User: The target is IscR, the iron-sulfur cluster assembly transcription regulator from Bacillota, possibly just one domain of it: MKLSTKGRYGLMAMHRLSINYGKGPISISEIAKEENLSEAYLEQLFTLLKKSDLVKSSRGAKGGYQLKKAPNEIKIGEILNSLEGNISISCKNLNSSDCRGYNACEGSSCATKNILDTLQEKLDGVLDSLTLADME

The starting binder is an antibody Fv: VH: QVQLQESGPGLVKPSQTLSLTCTVSGYSITSSGKWNWIRQHPGKGLEWIGYIRSDESTNYNPSLKSRVTISRDTSKNQFSLKLSSVTAADTAVYYCARRDGSSDYWGQGTLVTVSS VL: DVVMTQSPLSLPVTLGQPASISCRSSQSLLDDDGDALLEWFQQRPGQSPRLLIYGASYRASGVPDRFSGSGSGTDFTLKISRVEAEDVGVYYCYQDLEVPYTFGQGTKLEIK

Modelled complex:
Amino acid sequence: MKLSTKGRYGLMAMHRLSINYGKGPISISEIAKEENLSEAYLEQLFTLLKKSDLVKSSRGAKGGYQLKKAPNEIKIGEILNSLEGNISISCKNLNSSDCRGYNACEGSSCATKNILDTLQEKLDGVLDSLTLADME
Amino acid sequence: QVQLQESGPGLVKPSQTLSLTCTVSGYSITSSGKWNWIRQHPGKGLEWIGYIRSDESTNYNPSLKSRVTISRDTSKNQFSLKLSSVTAADTAVYYCARRDGSSDYWGQGTLVTVSS
Amino acid sequence: DVVMTQSPLSLPVTLGQPASISCRSSQSLLDDDGDALLEWFQQRPGQSPRLLIYGASYRASGVPDRFSGSGSGTDFTLKISRVEAEDVGVYYCYQDLEVPYTFGQGTKLEIK
């Protein structure tokens, strides 16, 4: 699976909030201006991030968003999981047409399954080890 | 990859405690998200039971609150449901589910029948 | 409790034709930020529920664009522009604004 603009722009928006952590909320329009992104698109991303308890919103004249946890407590994998869903290069856990023959362990298909499963495990480990604070 | 799998007895006698465990792989239950129990009664719809968050705070359906406990075991990457004093009305397929933004992961469900 | 009422409860549809499912909540599902906390789930025969729509109108990851959601306040609609054989199952609306979080009764979609 390839990373979409949801993941990329979501990381950019979350990094902006990380920079401002502890300094109060930032409005969607400010983030959109700073990152050259659509306000409507950011609203969709923040709806997801809020449901994931990664950000919180504030009402009022200086409303906006801020991180719900410190940057070093927010894993990159959490952000991407919220915005992209499961990030998978292995068919181990998927029932889709793109995974036809995955569970058939024969010849090159079996060797391919084993290496992709290994790559998936390494990817998951990296996503769990990186935090928002690592975006310096 | 996040995977959830329910386990526990499929048959429970009335007045006993229903106990189920959800084993999570590919993701830490200490990470963000809500770790839910949801049940589906035979021939009927879905009912939210409650959840536990990464900080161990819980939220329960008020209709079940006096009988329900959701807990976790971080060493086993598991969270559990206990429902006390069961009756035939508690017969259902029980699902564990992680709900987190666009991420929507459910176990396969396990049927629990309450019968003498 | 927020009561979620679906209509119809049984929906036979000819393959390739549109389908529409209504959901009405007993109170507004808008949170303080103006987000609608209304979701649609699909449950295919023998499978667990799957998220289709969140925020009343946004498609979840991997959901085909023939599925769309609309509505405001208390009245919501799920539409399938062209029903396919794989769309057979039960559809639920769901609110997570007020505890207890509640589902509609379900709408069983069948190919006639």

Where is the site?

Advisor: It spans helical target residues, including Q44, T47, L48, K50 to S52, E78 and N81 to L83, along with strand residue S57 and loop residues such as D53, R59, K68, K69, E84 to N86 and N93. Binder residues are marked HC for heavy chain or LC for light chain, numbered sequentially along each chain rather than by an antibody scheme. Every structure and binding outcome here is computed, not measured. Each mutant is compared with the parent sequence, meaning the best design so far.

User: Would LC D33->N, in CDR-L1, be preferred over the parent sequence for engaging the target?

Advisor: No, the parent sequence is predicted to bind better. Asparagine keeps the size of aspartate but drops its negative charge. Neither design settles into a reliable pose, so no particular contact can be blamed.

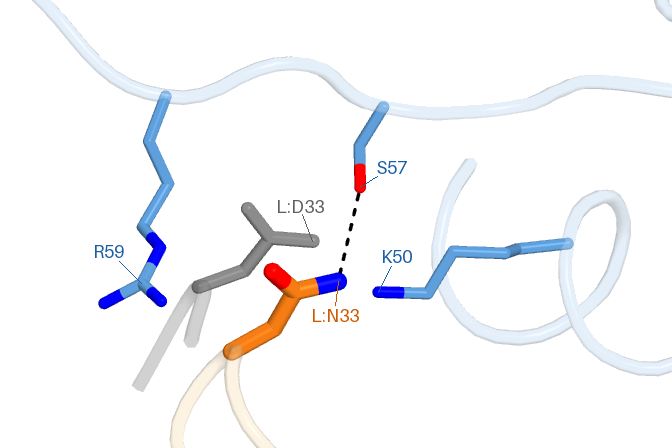
LC D33->N near target K50, S57 and R59, with the old side chain gray, the new one orange and target residues blue. These views use one predicted model apiece and draw its polar contacts as dashes; the text follows the consensus of the predictions, so the two can differ.

User: Tag LC D31->Q, in the same loop, as better, worse or a tie.

Advisor: Worse, by prediction. Glutamine removes a charge and lengthens the side chain. The pose is again uncertain, though it is plausible that a site with so many lysines favors acidic partners.

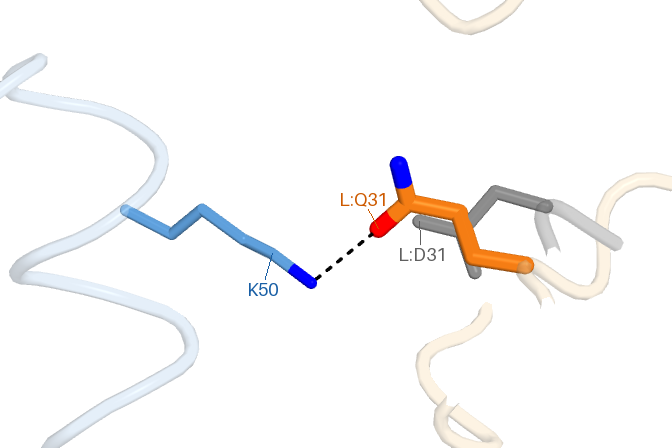
LC D31->Q with target K50.

User: Does LC D96->S, in CDR-L3, leave binding increased, decreased or unchanged?

Advisor: Decreased, in the prediction. Serine can hydrogen bond but cannot form a salt bridge. That may matter, although there is no trustworthy pose to confirm it.

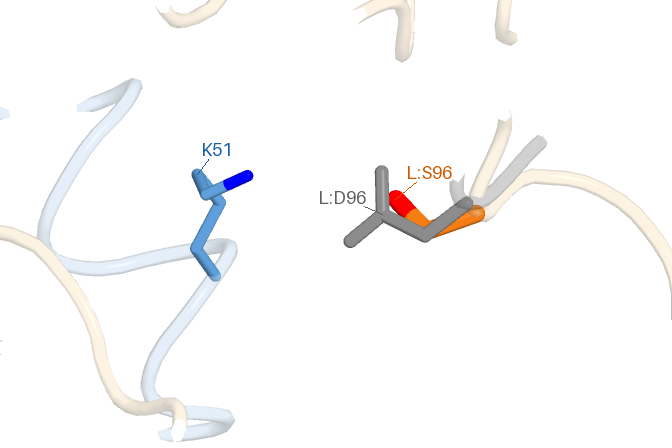
LC D96->S with target K51.

User: Does pairing HC R53->S in CDR-H2 with LC Y54->D in the framework improve affinity?

Advisor: No, predicted affinity drops. One mutation removes a positive charge and the other replaces an aromatic ring with an acid, so simply making the binder more negative appears insufficient. Their effects cannot be separated, and the docking remains unresolved.

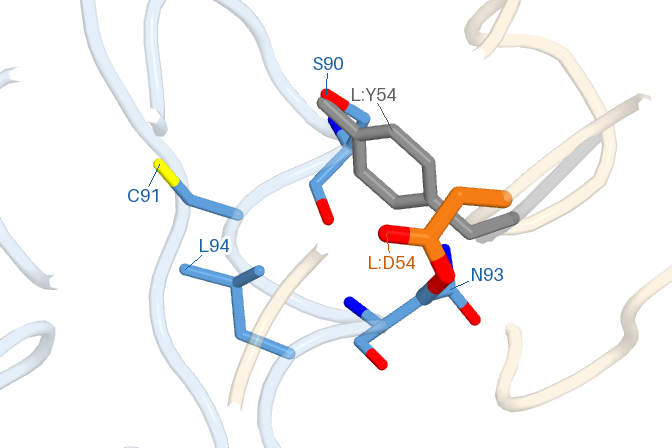
LC Y54->D near target S90, C91, N93 and L94, with the old binder laid onto the new pose.

User: Does the LC Y54->W mutant bind more tightly or more loosely than the parent sequence?

Advisor: More loosely, as modelled. Tryptophan keeps this framework position aromatic and adds bulk, but neither design is placed firmly enough to show why it fares worse.

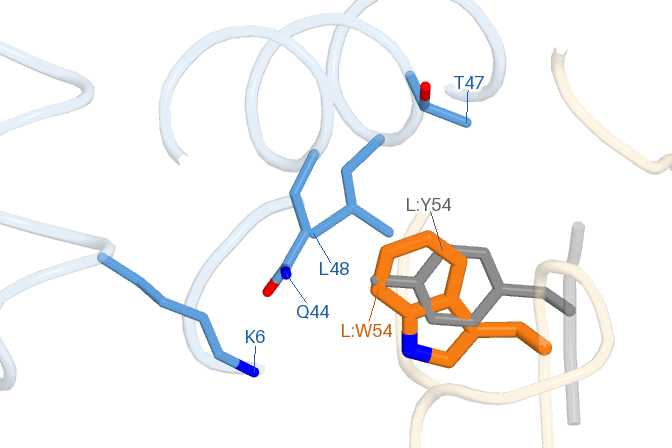
LC Y54->W with target K6, Q44, T47 and L48.

User: If the parent sequence acquires LC D32->E in CDR-L1, which way does binding move?

Advisor: Probably nowhere; the prediction stays flat. Where the parent sequence has no dependable pose, the mutant's glutamate just grazes target R59. The charge is preserved, and the extra reach seems to add little. The starting design is still the parent sequence.

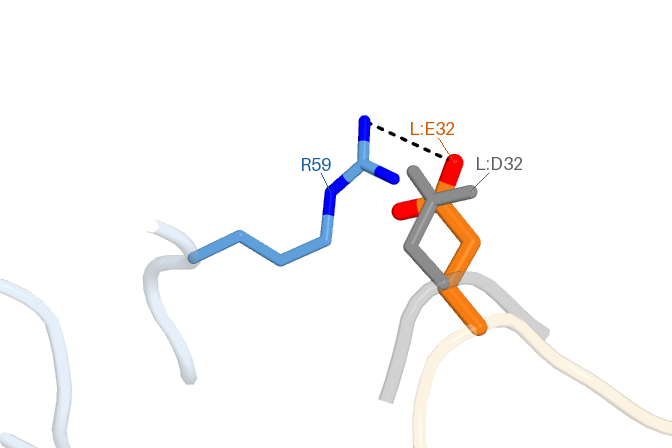
LC D32->E with target R59.

User: Would HC D100->A, in CDR-H3, be preferred over the parent sequence?

Advisor: Yes, it is predicted to bind far better. The binder now takes a defined pose, with the alanine lightly touching target S52, N81 and S82. These residues are polar but uncharged, so an aspartate there would probably shed water without gaining a countercharge. A small neutral side chain avoids that cost. This mutant becomes the parent sequence.

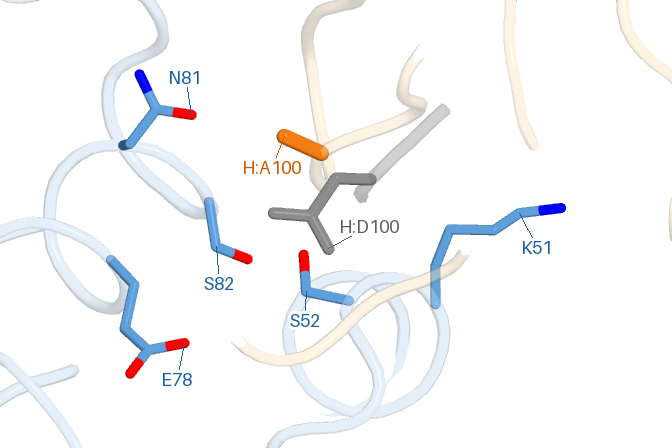
HC D100->A with target K51, S52, E78, N81 and S82.

User: Is LC D96->R, in CDR-L3, better, worse or a tie?

Advisor: Far worse, by prediction. In the parent sequence, LC D96 forms a salt bridge with target K51, while the mutant loses any reliable pose. Arginine presumably turns attraction into repulsion. Since serine also does worse here, the position seems to need its negative charge.

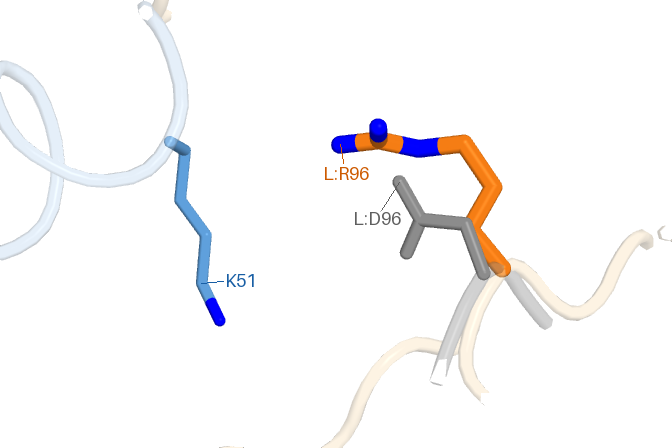
LC D96->R with target K51.

User: How would you classify the effect of the framework mutation LC Y54->H on binding?

Advisor: Essentially unchanged, as computed. Histidine rests against target L48 just as tyrosine does, so the smaller ring seems an adequate substitute. Elsewhere, HC R98 and HC S103 gain hydrogen bonds to target N81, HC Q1 meets target N93, and HC R99 comes off target K51, with no net benefit. The parent sequence stays.

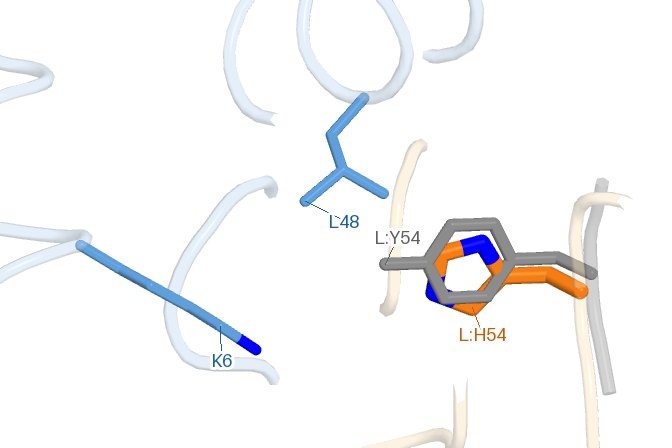
LC Y54->H with target K6 and L48.

User: Does HC R99->M, in CDR-H3, improve affinity?

Advisor: Yes, predicted affinity improves. The arginine lies against target K51, putting positive charges close together. Methionine is also long but is neutral, and only brushes that lysine, so relief of repulsion is the likely reason. HC Q1 also gains contact with target S88 and hydrogen bonds to the backbone of target S90 and N93, while LC D35 loses its packing against target T47. This mutation joins HC D100->A in the parent sequence.

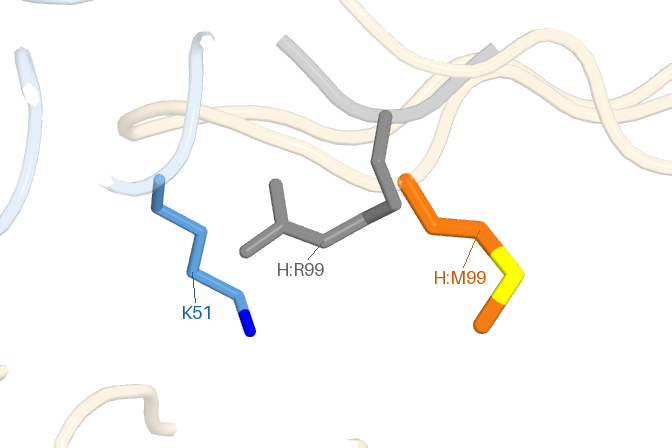
HC R99->M with target K51.

User: With HC Y27->F in CDR-H1 and HC S103->G in CDR-H3, is binding tighter or looser?

Advisor: Neither; the mutant is predicted to bind about as well. Phenylalanine sits against target E78 and N81 as tyrosine does, suggesting that the hydroxyl is dispensable. The serine only skims target G85 and N86, and glycine makes no lasting contact. HC Q3 gains a hydrogen bond to target N93 as HC Q1 leaves it, HC S32 loses its bond to the target D53 backbone, and LC D32 comes off target R59. Neither mutation is kept.

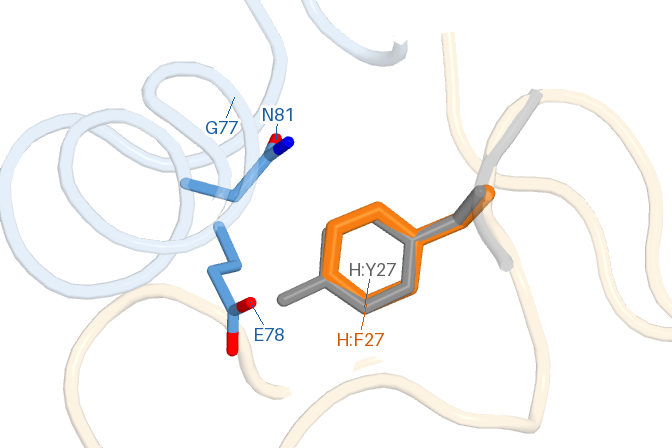
HC Y27->F with target G77, E78 and N81.

User: Suppose the parent sequence acquires HC S31->R in CDR-H1. Where does binding go?

Advisor: Downward, according to the prediction. Arginine keeps the serine's packing against target E78 and adds a salt bridge with target D128. However, hydrogen bonds to the target backbone disappear, from HC G33 to S52, HC S102 to G85 and HC Q1 to N93. The long side chain may shift the binder enough to cost more than its salt bridge earns.

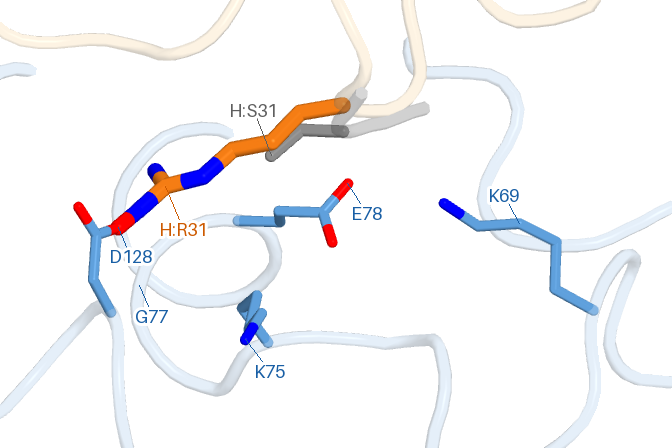
HC S31->R with target K69, K75, G77, E78 and D128.

User: Would HC G33->F in CDR-H1, together with LC S61->G in CDR-L2, be preferred over the parent sequence?

Advisor: No, the prediction favors the parent sequence. HC G33 makes a backbone-to-backbone hydrogen bond with target S52, which phenylalanine trades for packing against target S52 and S82. Glycine at LC 61 gives up the serine's hydrogen bond to the target E84 backbone. HC R98 gains a bond to target N81, but HC S32, HC A100 and LC E39 lose contacts with target D53, S52 and K51, respectively. Crowding by the ring and loss of the hydroxyl are both plausible causes, and this mutant cannot distinguish them.

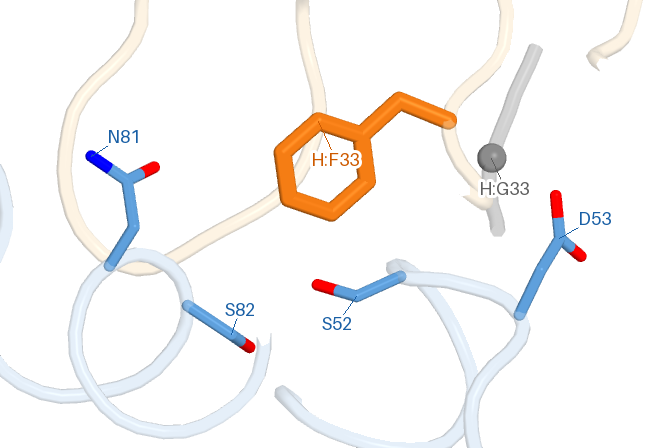
HC G33->F with target S52, D53, N81 and S82.

User: Tag the combination of HC R53->K in CDR-H2 and LC Y54->F in the framework: better, worse or a tie?

Advisor: Worse, as modelled. Lysine keeps the arginine's salt bridge with target D53 and its unfavorable closeness to target K68. In this parent sequence, LC Y54 hydrogen bonds to target Q44 and lies against T47 and L48, whereas phenylalanine retains only L48. LC D35 also loses its hydrogen bond to target T47, and HC Q1 leaves target N93. The missing hydroxyl is a doubtful explanation, since histidine ties earlier without a bond to Q44, and the lysine could equally be responsible.

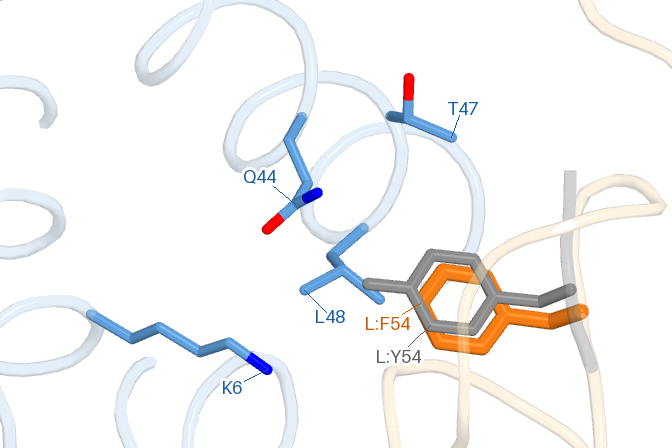
LC Y54->F with target K6, Q44, T47 and L48.

User: Is binding increased, decreased or unchanged by HC S103->G alone?

Advisor: Unchanged, by prediction. The CDR-H3 serine's faint contact with target G85 and N86 goes, as does the salt bridge between LC D32 and target R59, and neither seems essential. Because adding HC Y27->F to this mutation also gives a tie, both look roughly neutral. The parent sequence stays.

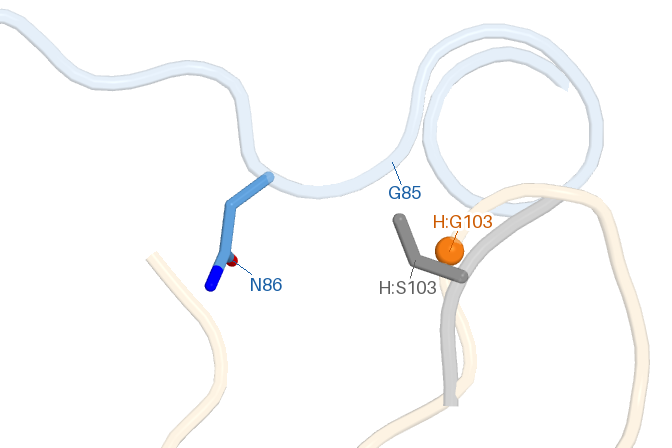
HC S103->G with target G85 and N86.

User: Does HC Y27->F in CDR-H1 with LC Y54->T in the framework improve affinity?

Advisor: Yes, computed affinity improves, and both mutations are kept. Phenylalanine again preserves the packing against target E78 and N81. Threonine gives up the tyrosine's contacts with target Q44 and T47, and only grazes L48 and K51. Meanwhile, the HC T30 backbone bonds to target K69, HC R53 packs against target D53 and HC R98 bonds to target N81, while HC Q1 loses contacts around target S88, N93 and L94. The earlier ties hint that threonine matters more, but neither mutation is tried alone, and the local contacts do not explain the gain.

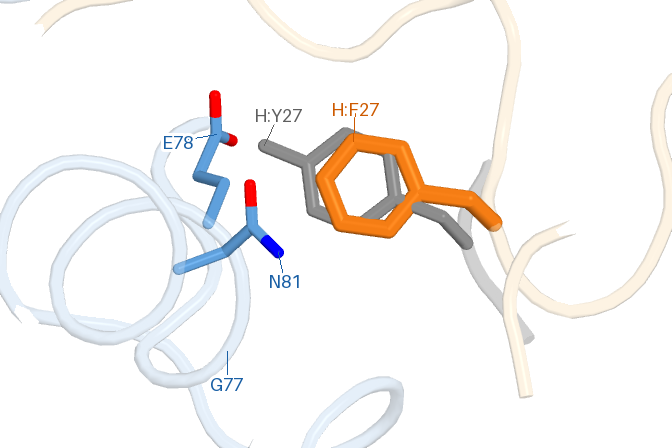
HC Y27->F with target G77, E78 and N81.

User: Which design is best overall?

Advisor: The one carrying HC Y27->F, HC R99->M, HC D100->A and LC Y54->T. It is predicted to bind far better than the start, with moderate confidence in the interface. Its sequence is: VH: QVQLQESGPGLVKPSQTLSLTCTVSGFSITSSGKWNWIRQHPGKGLEWIGYIRSDESTNYNPSLKSRVTISRDTSKNQFSLKLSSVTAADTAVYYCARMAGSSDYWGQGTLVTVSS VL: DVVMTQSPLSLPVTLGQPASISCRSSQSLLDDDGDALLEWFQQRPGQSPRLLITGASYRASGVPDRFSGSGSGTDFTLKISRVEAEDVGVYYCYQDLEVPYTFGQGTKLEIK

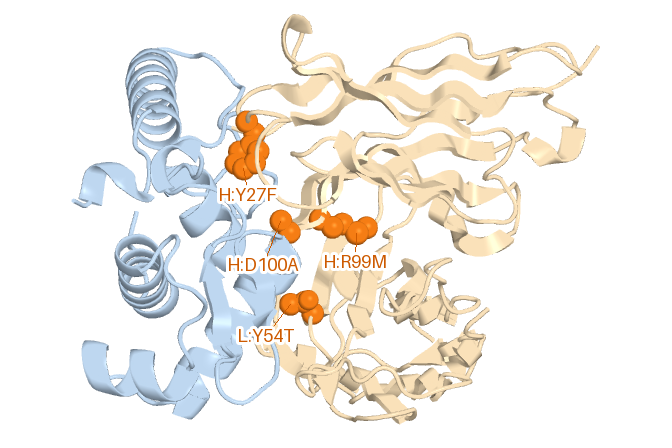
The whole final complex, with the target pale blue, the binder pale orange and side chains that differ from the start as orange spheres.

User: What does this target want from a binder?

Advisor: The predictions favor light-chain acids facing its basic patch. In the final model, LC D31, D33 and D35 pair with target K50, LC D33 also reaches R59, and LC E39 and D96 pair with K51. That probably explains the losses on neutralizing LC 31, 33 or 96.

In CDR-H3 they favor neutral side chains: a small one at HC 100, against target S52, and an uncharged one at HC 99, near K51. Small residues also seem to suit HC 31 to 33, letting CDR-H1 hydrogen bond closely with target S52 and E78. Around them, an aromatic ring at HC 27 covers target E78 and N81, HC R53 pairs with target D53, HC R98 and Y105 bond to target N81, and HC S102 and LC S61 bond to the target backbone from S82 to G85. LC 54 need not be aromatic, though its variants yield no simple rule.

The predictions argue against positive charge beside target K51, an acid at HC 100, removal of the light chain's paired acids and, more tentatively, bulk at HC 31 or 33 that disrupts backbone hydrogen bonds.